Interviewer: The target is thioredoxin: MELLEVDLVKAILSKEEFELALKEAGERLVAVDFSATWCGPCRTIKPLFRSLSLKYEDVVFLEVDADECEELLRDLEIICIPTFQFYKNEEKVGEFCGAVKEKLEAIIAELK

The starting nanobody, numbered sequentially along its chain, is: EVQLLESGGGEVQPGGSLRLSCAASGFTVSDHIMSWYRQAPGKQREWVSTIEPSGTTHYAESVKGRFTISRDNAKNTLYLQMSSLRAEDTAVYYCARIVVYDPGDSTPFRYVWGQGTLVTVKP

Co-folded model of the target and the binder:
Amino acid sequence: MELLEVDLVKAILSKEEFELALKEAGERLVAVDFSATWCGPCRTIKPLFRSLSLKYEDVVFLEVDADECEELLRDLEIICIPTFQFYKNEEKVGEFCGAVKEKLEAIIAELK
Amino acid sequence: EVQLLESGGGEVQPGGSLRLSCAASGFTVSDHIMSWYRQAPGKQREWVSTIEPSGTTHYAESVKGRFTISRDNAKNTLYLQMSSLRAEDTAVYYCARIVVYDPGDSTPFRYVWGQGTLVTVKP
């Protein structure tokens, strides 16, 4: 049991759950990882996303699977994954697509 | 021309089994990420299962252990073997191809959908 991973990433299973999570976060930064199990680059960067959830306790971390939440991705017009979106007060304050670890770290540090 | 034609739907008793087929033309099934989705009346489209070119499979939790996705490369056909069917499995089932473009540090994609086949599990 020495290899148990703990993270604070919340899995979002619907558009309604996404909207509620943004509302409950209030002024806190929300970092959202839009990904899919069949996406190689998504798998490569996901461990960093999870480790950042432990580093930034004042940031809300969400993950959204494209297959599980097809409607949400369609409504947000996400056509490239991994896509990272950043919200404050329910408004998008940042976004980029790609498994670019340095960019993920920098944008969270900047926007928190 | 790319086409996906589902078949094999019908009425079945609770606990029964059905096998859905998706005959593909215009592309090779085994080269692409292929999925099954379903849509019950008045509900949003729900993911069921995916098979990757490698043969790796994934399943929604609600169907895990009851449904099996597979393909027959000689027939260029995707399958969904459904067993232990329940009333909540009643839906139109869609075959989908996920088209992936030039993956690098990102994966641009889009879906190509079939017409659907109706599965009705009697109450």
């Amino acid at each position: 049991m020495e290899l148990l991973e703990v993270d604070l990433v919340k899995a979002i299973l619907s558009k309604e759950e996404f909207e509620l999570a943004l509302k409950e976060a209030g002024e806190r930064l929300v970092a959202v990882d839009f990904s899919a199990t069949w996406c190689g680059p998504c798998r490569t960067i996901k461990p960093l996303f999870r480790s950042l959830s432990l580093k930034y306790e004042d940031v809300v971390f969400l993950e959204v699977d494209a297959d599980e939440c097809e409607e949400l991705l369609r409504d947000l017009e996400i056509i490239c994954i991994p896509t990272f979106q950043f919200y404050k007060n329910e408004e998008k304050v940042g976004e980029f697509c790609g498994a670019v670890k340095e960019k993920l770290e920098a944008i969270i540090a900047e926007l928190k | 021309e790319v086409q996906l034609l589902e078949s094999g739907g019908g009425e079945v008793q609770p606990g029964g089994s059905l096998r859905l087929s998706c005959a593909a033309s215009g592309f090779t099934v085994s080269d692409h990420i292929m999925s099954w989705y379903r849509q019950a009346p008045g509900k949003q489209r729900e993911w069921v299962s995916t098979i990757e070119p490698s043969g790796t499979t994934h399943y929604a939790e609600s169907v895990k252990g009851r449904f099996t996705i597979s393909r027959d490369n000689a027939k260029n056909t995707l399958y969904l073997q459904m067993s232990s069917l329940r009333a909540e499995d009643t839906a139109v089932y869609y075959c989908a191809r996920i088209v992936v473009y030039d993956p690098g540090d990102s994966t641009p994609f889009r879906y190509v959908w079939g017409q659907g086949t109706l599965v009705t599990v009697k109450p």

All the structures here are models, and every binding outcome is computed from them rather than measured.

What does the binder swap V100T do?

Designer: Predicted affinity increases. In CDR3, V100 only grazes the target's W38, whereas T100 rests against it. Threonine keeps valine's branched shape but trades a methyl for a hydroxyl, which may sit more comfortably beside the ring. This mutant becomes the baseline.

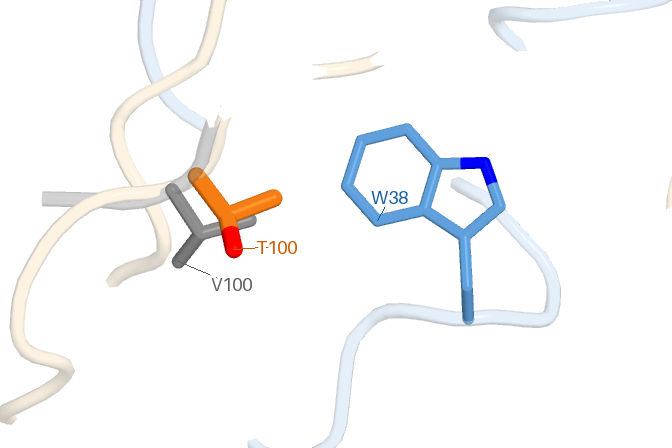
V100T beside target W38, with the old side chain gray, the new one orange and target residues blue. These views use one predicted model apiece and draw its polar contacts as dashes; the text follows the consensus of the predictions, so the two can differ.

Interviewer: With T100 in place, what about E52A in CDR2?

Designer: Computed binding goes down sharply. The binder's E52 lies against target W38, and alanine is probably too short to cover the same surface. That is an inference, because the mutant has no reliable modeled placement on the target.

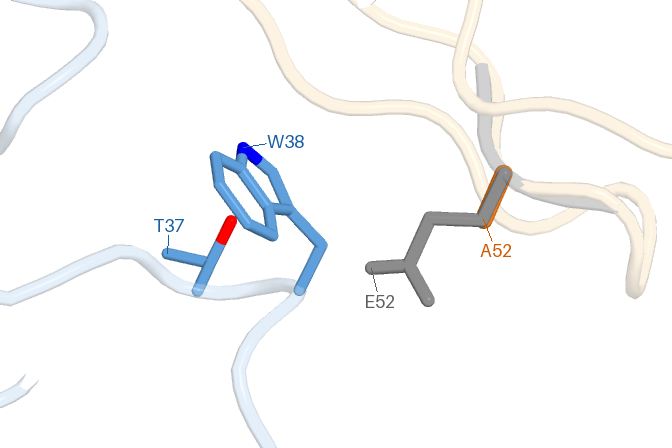
E52A overlaid on the baseline pose, near target T37 and W38.

Interviewer: And E52V+F109Y, which changes both CDR2 and CDR3?

Designer: Predicted affinity falls a long way. In the baseline both residues touch target W38, and F109 also nestles against target I79, C80 and I81. Valine shortens one side chain, while tyrosine brings a hydroxyl to a largely nonpolar patch. The new contacts are uncertain, and either swap could be responsible.

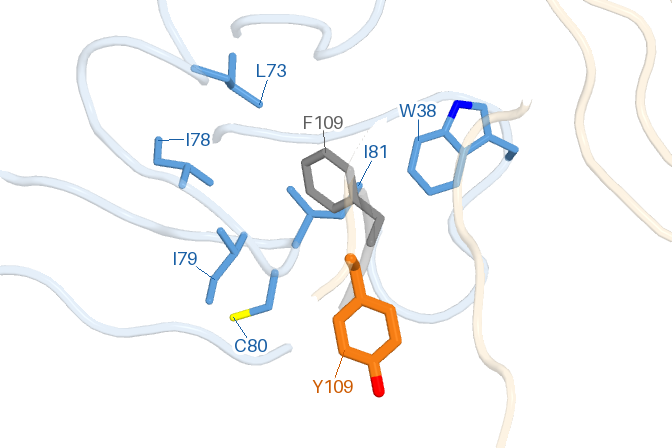
F109Y overlaid on the baseline pose, among target W38, L73 and I78 through I81.

Interviewer: How does T100E fare?

Designer: There is a large decrease in predicted affinity, and no dependable complex emerges. Valine and threonine are both compact, so the space beside target W38 may be unsuited to a longer, charged side chain. T100 stays.

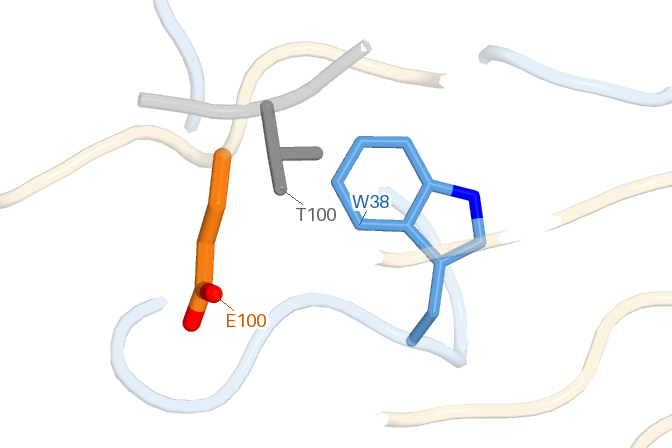
T100E next to target W38.

Interviewer: What happens with I98Q+P108M, both in CDR3?

Designer: Computed binding goes far down. The baseline's I98 leans on target W38, and its P108 on target C80. Glutamine makes a nonpolar contact polar, and methionine removes proline's constraint on the backbone. Without a trustworthy structure, this pair alone cannot separate the two effects.

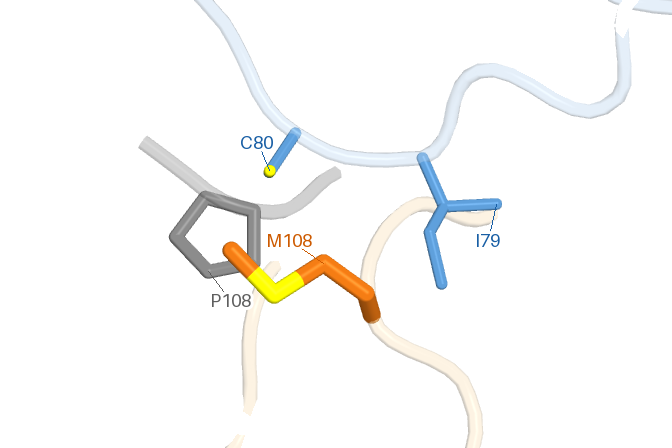
P108M superimposed on the baseline pose, beside target I79 and C80.

Interviewer: What about H32Y+T107V?

Designer: Predicted affinity decreases steeply. H32, in CDR1, has no consistent target contact, while T107, in CDR3, forms a backbone hydrogen bond with the backbone of target I81. Valine could in principle keep that bond, and the mutant's placement is unclear, so the contacts don't explain this loss.

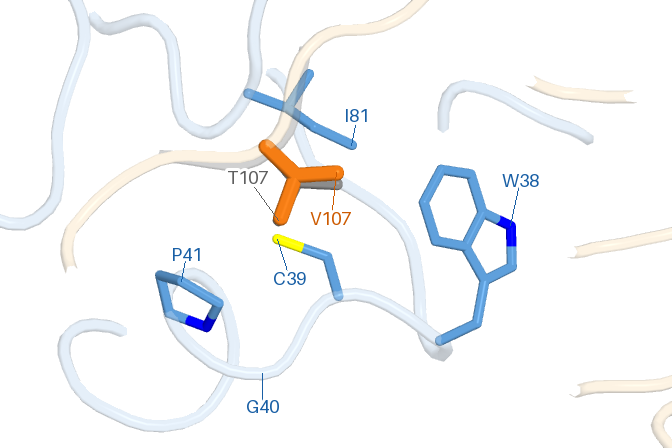
T107V with target W38, C39, G40, P41 and I81.

Interviewer: What does F109S do?

Designer: It sends computed binding down heavily. The binder's F109 spans target W38 and the stretch from I79 to I81, and its backbone hydrogen-bonds to that of I79. The mutant finds no convincing position, plausibly because a small, polar serine cannot replace the ring that bridges those surfaces.

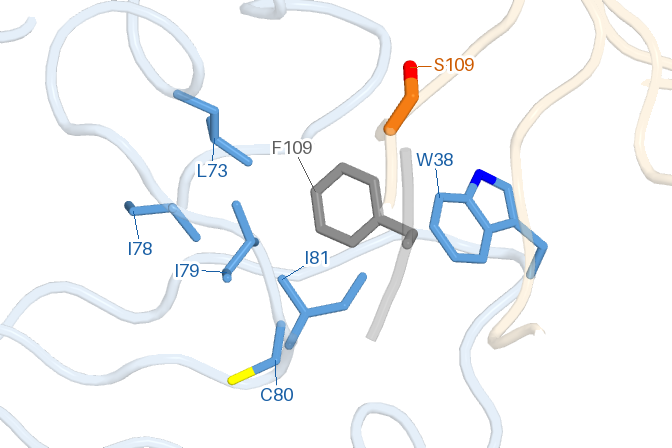
F109S placed on the baseline pose, among target W38, L73 and I78 through I81.

Interviewer: And S106R, in the same loop?

Designer: The fall in predicted affinity is large. The binder's S106 lightly brushes target P41, C80, I81, P82, C97 and G98. Light contact need not mean spare room: with neighbors all around, a long, charged arginine may not fit. The model is too uncertain to confirm that.

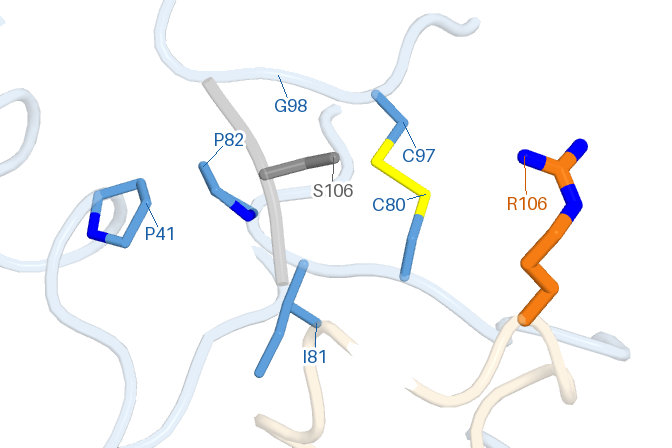
S106R overlaid on the baseline pose, near target P41, C80, I81, P82, C97 and G98.

Interviewer: How does E52G+F109Y compare with the baseline?

Designer: Computed binding goes down by a wide margin, with no credible arrangement of the two proteins. Glycine removes the side chain that meets target W38, and tyrosine again adds polarity near target I79 and I81. Every mutant lacking E52 does badly, so F109Y cannot be judged separately.

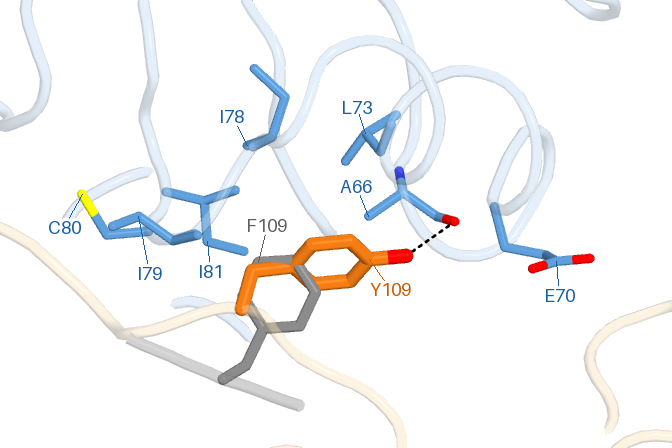
F109Y with target A66, E70, L73 and I78 through I81.

Interviewer: What comes of S106F+Y111E?

Designer: Predicted affinity falls sharply. In the baseline, CDR3's Y111 hydrogen-bonds to target D67 and lies against target E70. Glutamate would bring a negative charge to those two acids, and phenylalanine might crowd the surroundings of binder position 106. Both are plausible causes, but no reliable structure distinguishes them.

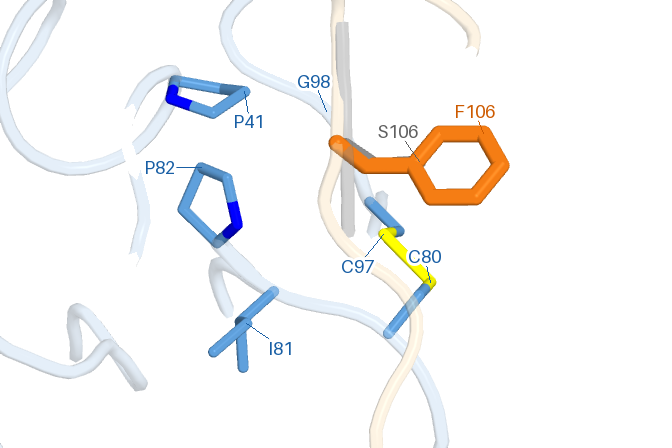
S106F among target P41, C80, I81, P82, C97 and G98.

Interviewer: And T107N+Y111W?

Designer: Predicted affinity decreases greatly, and the new contacts cannot be assigned. Tryptophan lacks the hydroxyl that the binder's Y111 offers target D67. Asparagine has different backbone preferences from threonine and could disturb the pairing with target I81. Either might account for the result.

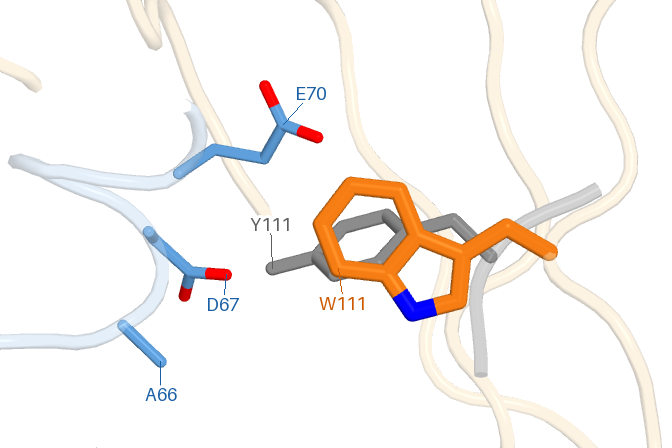
Y111W superimposed on the baseline pose, near target A66, D67 and E70.

Interviewer: What does I98V do by itself?

Designer: Computed binding goes down steeply. Valine is just one carbon smaller than the isoleucine that presses on target W38, yet the mutant has no well-defined bound position. That suggests this contact needs reach as well as nonpolar character.

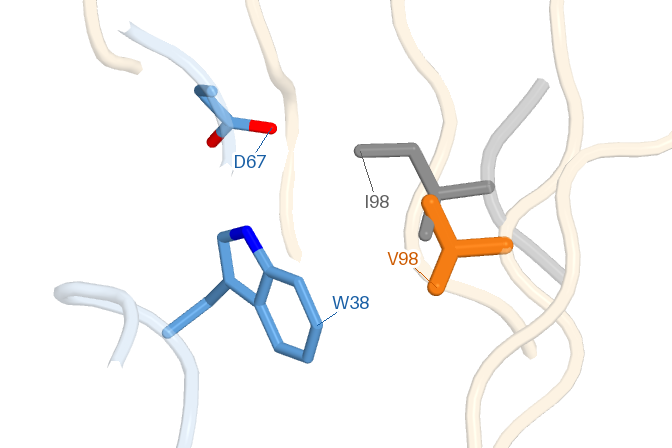
I98V with target W38 and D67.

Interviewer: How about I33Y in CDR1?

Designer: It brings a large fall in predicted affinity. I33 is another of the binder residues gathered around target W38. A bulky tyrosine may overfill that space, though the mutant's model is too doubtful to show it. The baseline still carries only V100T.

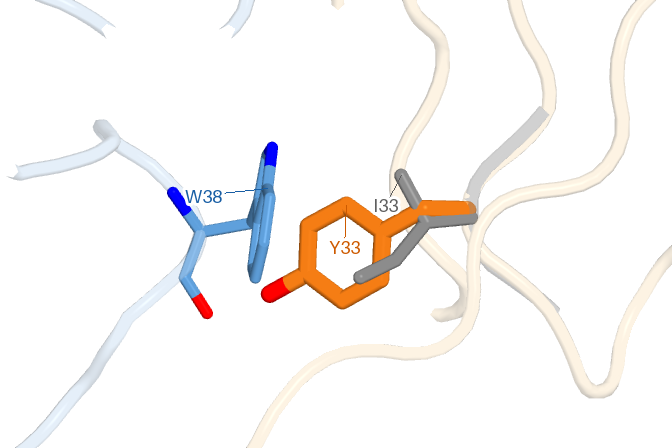
I33Y placed on the baseline pose, beside target W38.

Interviewer: What happens with D105E+Y111R in CDR3?

Designer: Predicted affinity rises. E105 keeps the backbone hydrogen bond that D105 makes with target A99. R111 still lies against target E70, but it replaces tyrosine's hydrogen bond to target D67 with a salt bridge and adds a hydrogen bond to the backbone of target A66. A positive side chain should suit this acidic patch, although the pair alone cannot apportion credit. Both swaps enter the baseline.

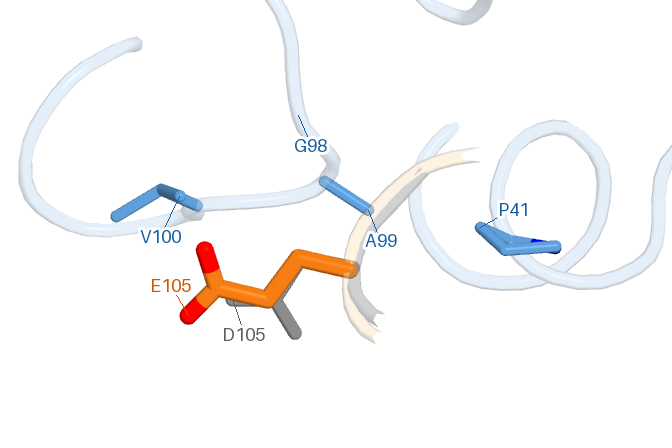
D105E near target P41, G98, A99 and V100.

Interviewer: From that baseline, what does R111N do?

Designer: Computed binding goes down a great deal, leaving no dependable complex. Asparagine can form hydrogen bonds, but it is neutral and short. It cannot make the salt bridge with target D67 and probably reaches target A66 and E70 less well.

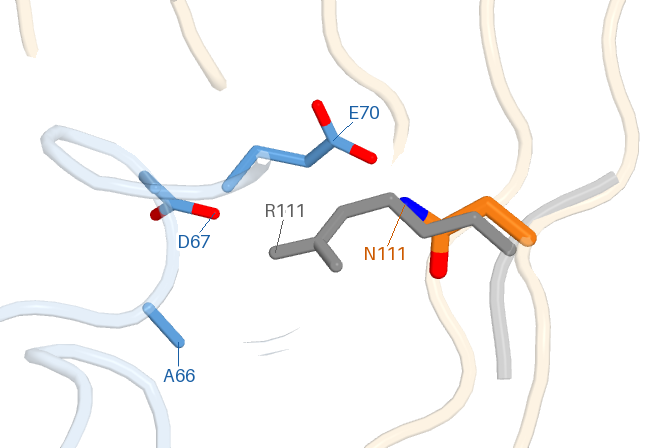
R111N overlaid on the baseline pose, with target A66, D67 and E70.

Interviewer: And R111Y, restoring tyrosine while keeping E105?

Designer: Predicted affinity decreases sharply. Tyrosine regains its hydrogen bond to target D67 and still touches E70, but the salt bridge and the bond to target A66 are gone. This comparison isolates binder position 111 and points to arginine as the source of the pair's gain. R111 stays.

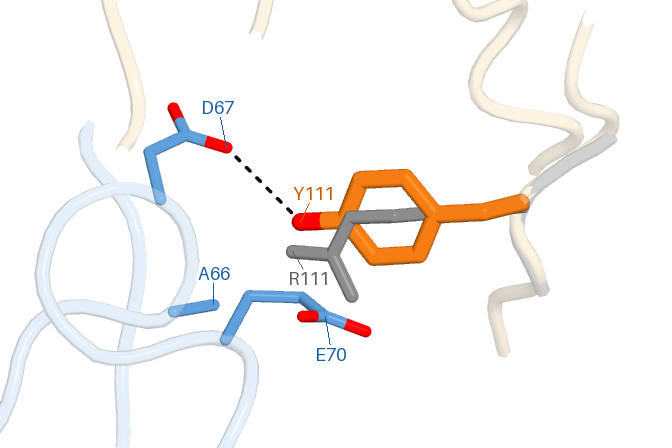
R111Y beside target A66, D67 and E70.

Interviewer: What about P108M on its own?

Designer: Computed binding goes up greatly. In this baseline P108 only skims target I79 and C80, while M108 settles against both, as a flexible, nonpolar side chain is well suited to do. Nearby, binder E105 gains contact with target A99, and binder F109 with target I78, suggesting that the loop fits more closely. The swap is kept. It also makes I98Q the likelier cause of the loss with I98Q+P108M, though that mutant has a different background.

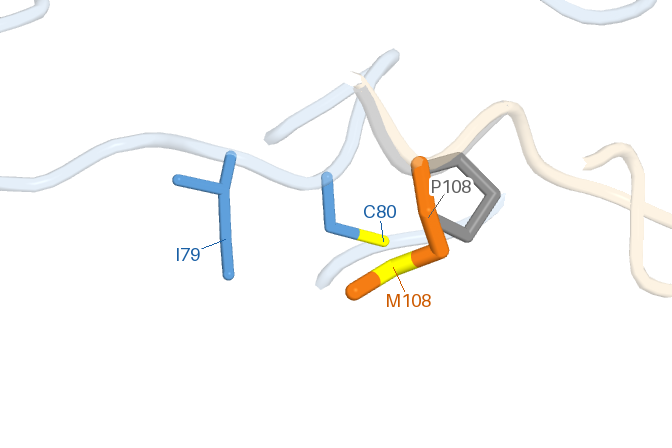
P108M next to target I79 and C80.

Interviewer: Which design ranks highest overall?

Designer: The one carrying V100T+D105E+P108M+Y111R, whose predicted affinity is far above that of the start. Its sequence is: EVQLLESGGGEVQPGGSLRLSCAASGFTVSDHIMSWYRQAPGKQREWVSTIEPSGTTHYAESVKGRFTISRDNAKNTLYLQMSSLRAEDTAVYYCARIVTYDPGESTMFRRVWGQGTLVTVKP

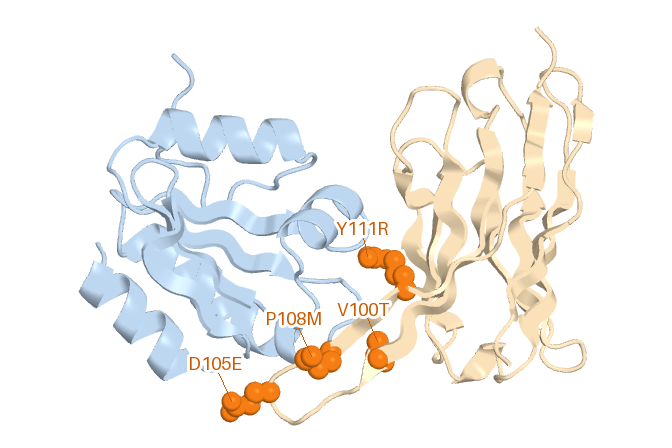
The whole final complex, with the target pale blue, the binder pale orange and the side chains that differ from the start as orange spheres.

Interviewer: So what does this target want from a binder?

Designer: The predictions favor a close fit around target W38, supplied by binder I33, E52, I98, T100 and F109. Size appears to matter in both directions. Shortening the side chain at 52, 98 or 109 is costly, as is tyrosine at 33 or glutamate at 100, where compact threonine does best among those tried.

Along target I78 to I81, they favor backbone hydrogen bonds from binder T107 and F109, supported by the nonpolar side chains of M108 and F109. Binder position 105 adds a backbone bond to target A99 with either aspartate or glutamate, and nothing shows that the longer acid helps by itself. Position 106 is probably best left small. Swaps at 107 appear only in pairs, so its side-chain needs remain open.

At the target's acidic patch, the binder's framework residues Y37, Q44 and W47 rest on target E70, E71 and the D67 and E68 pair, respectively. Here the predictions favor a long, positive arginine at binder position 111, reaching target D67 and the backbone of A66. They argue against neutral replacements there and, less directly, against an acidic one.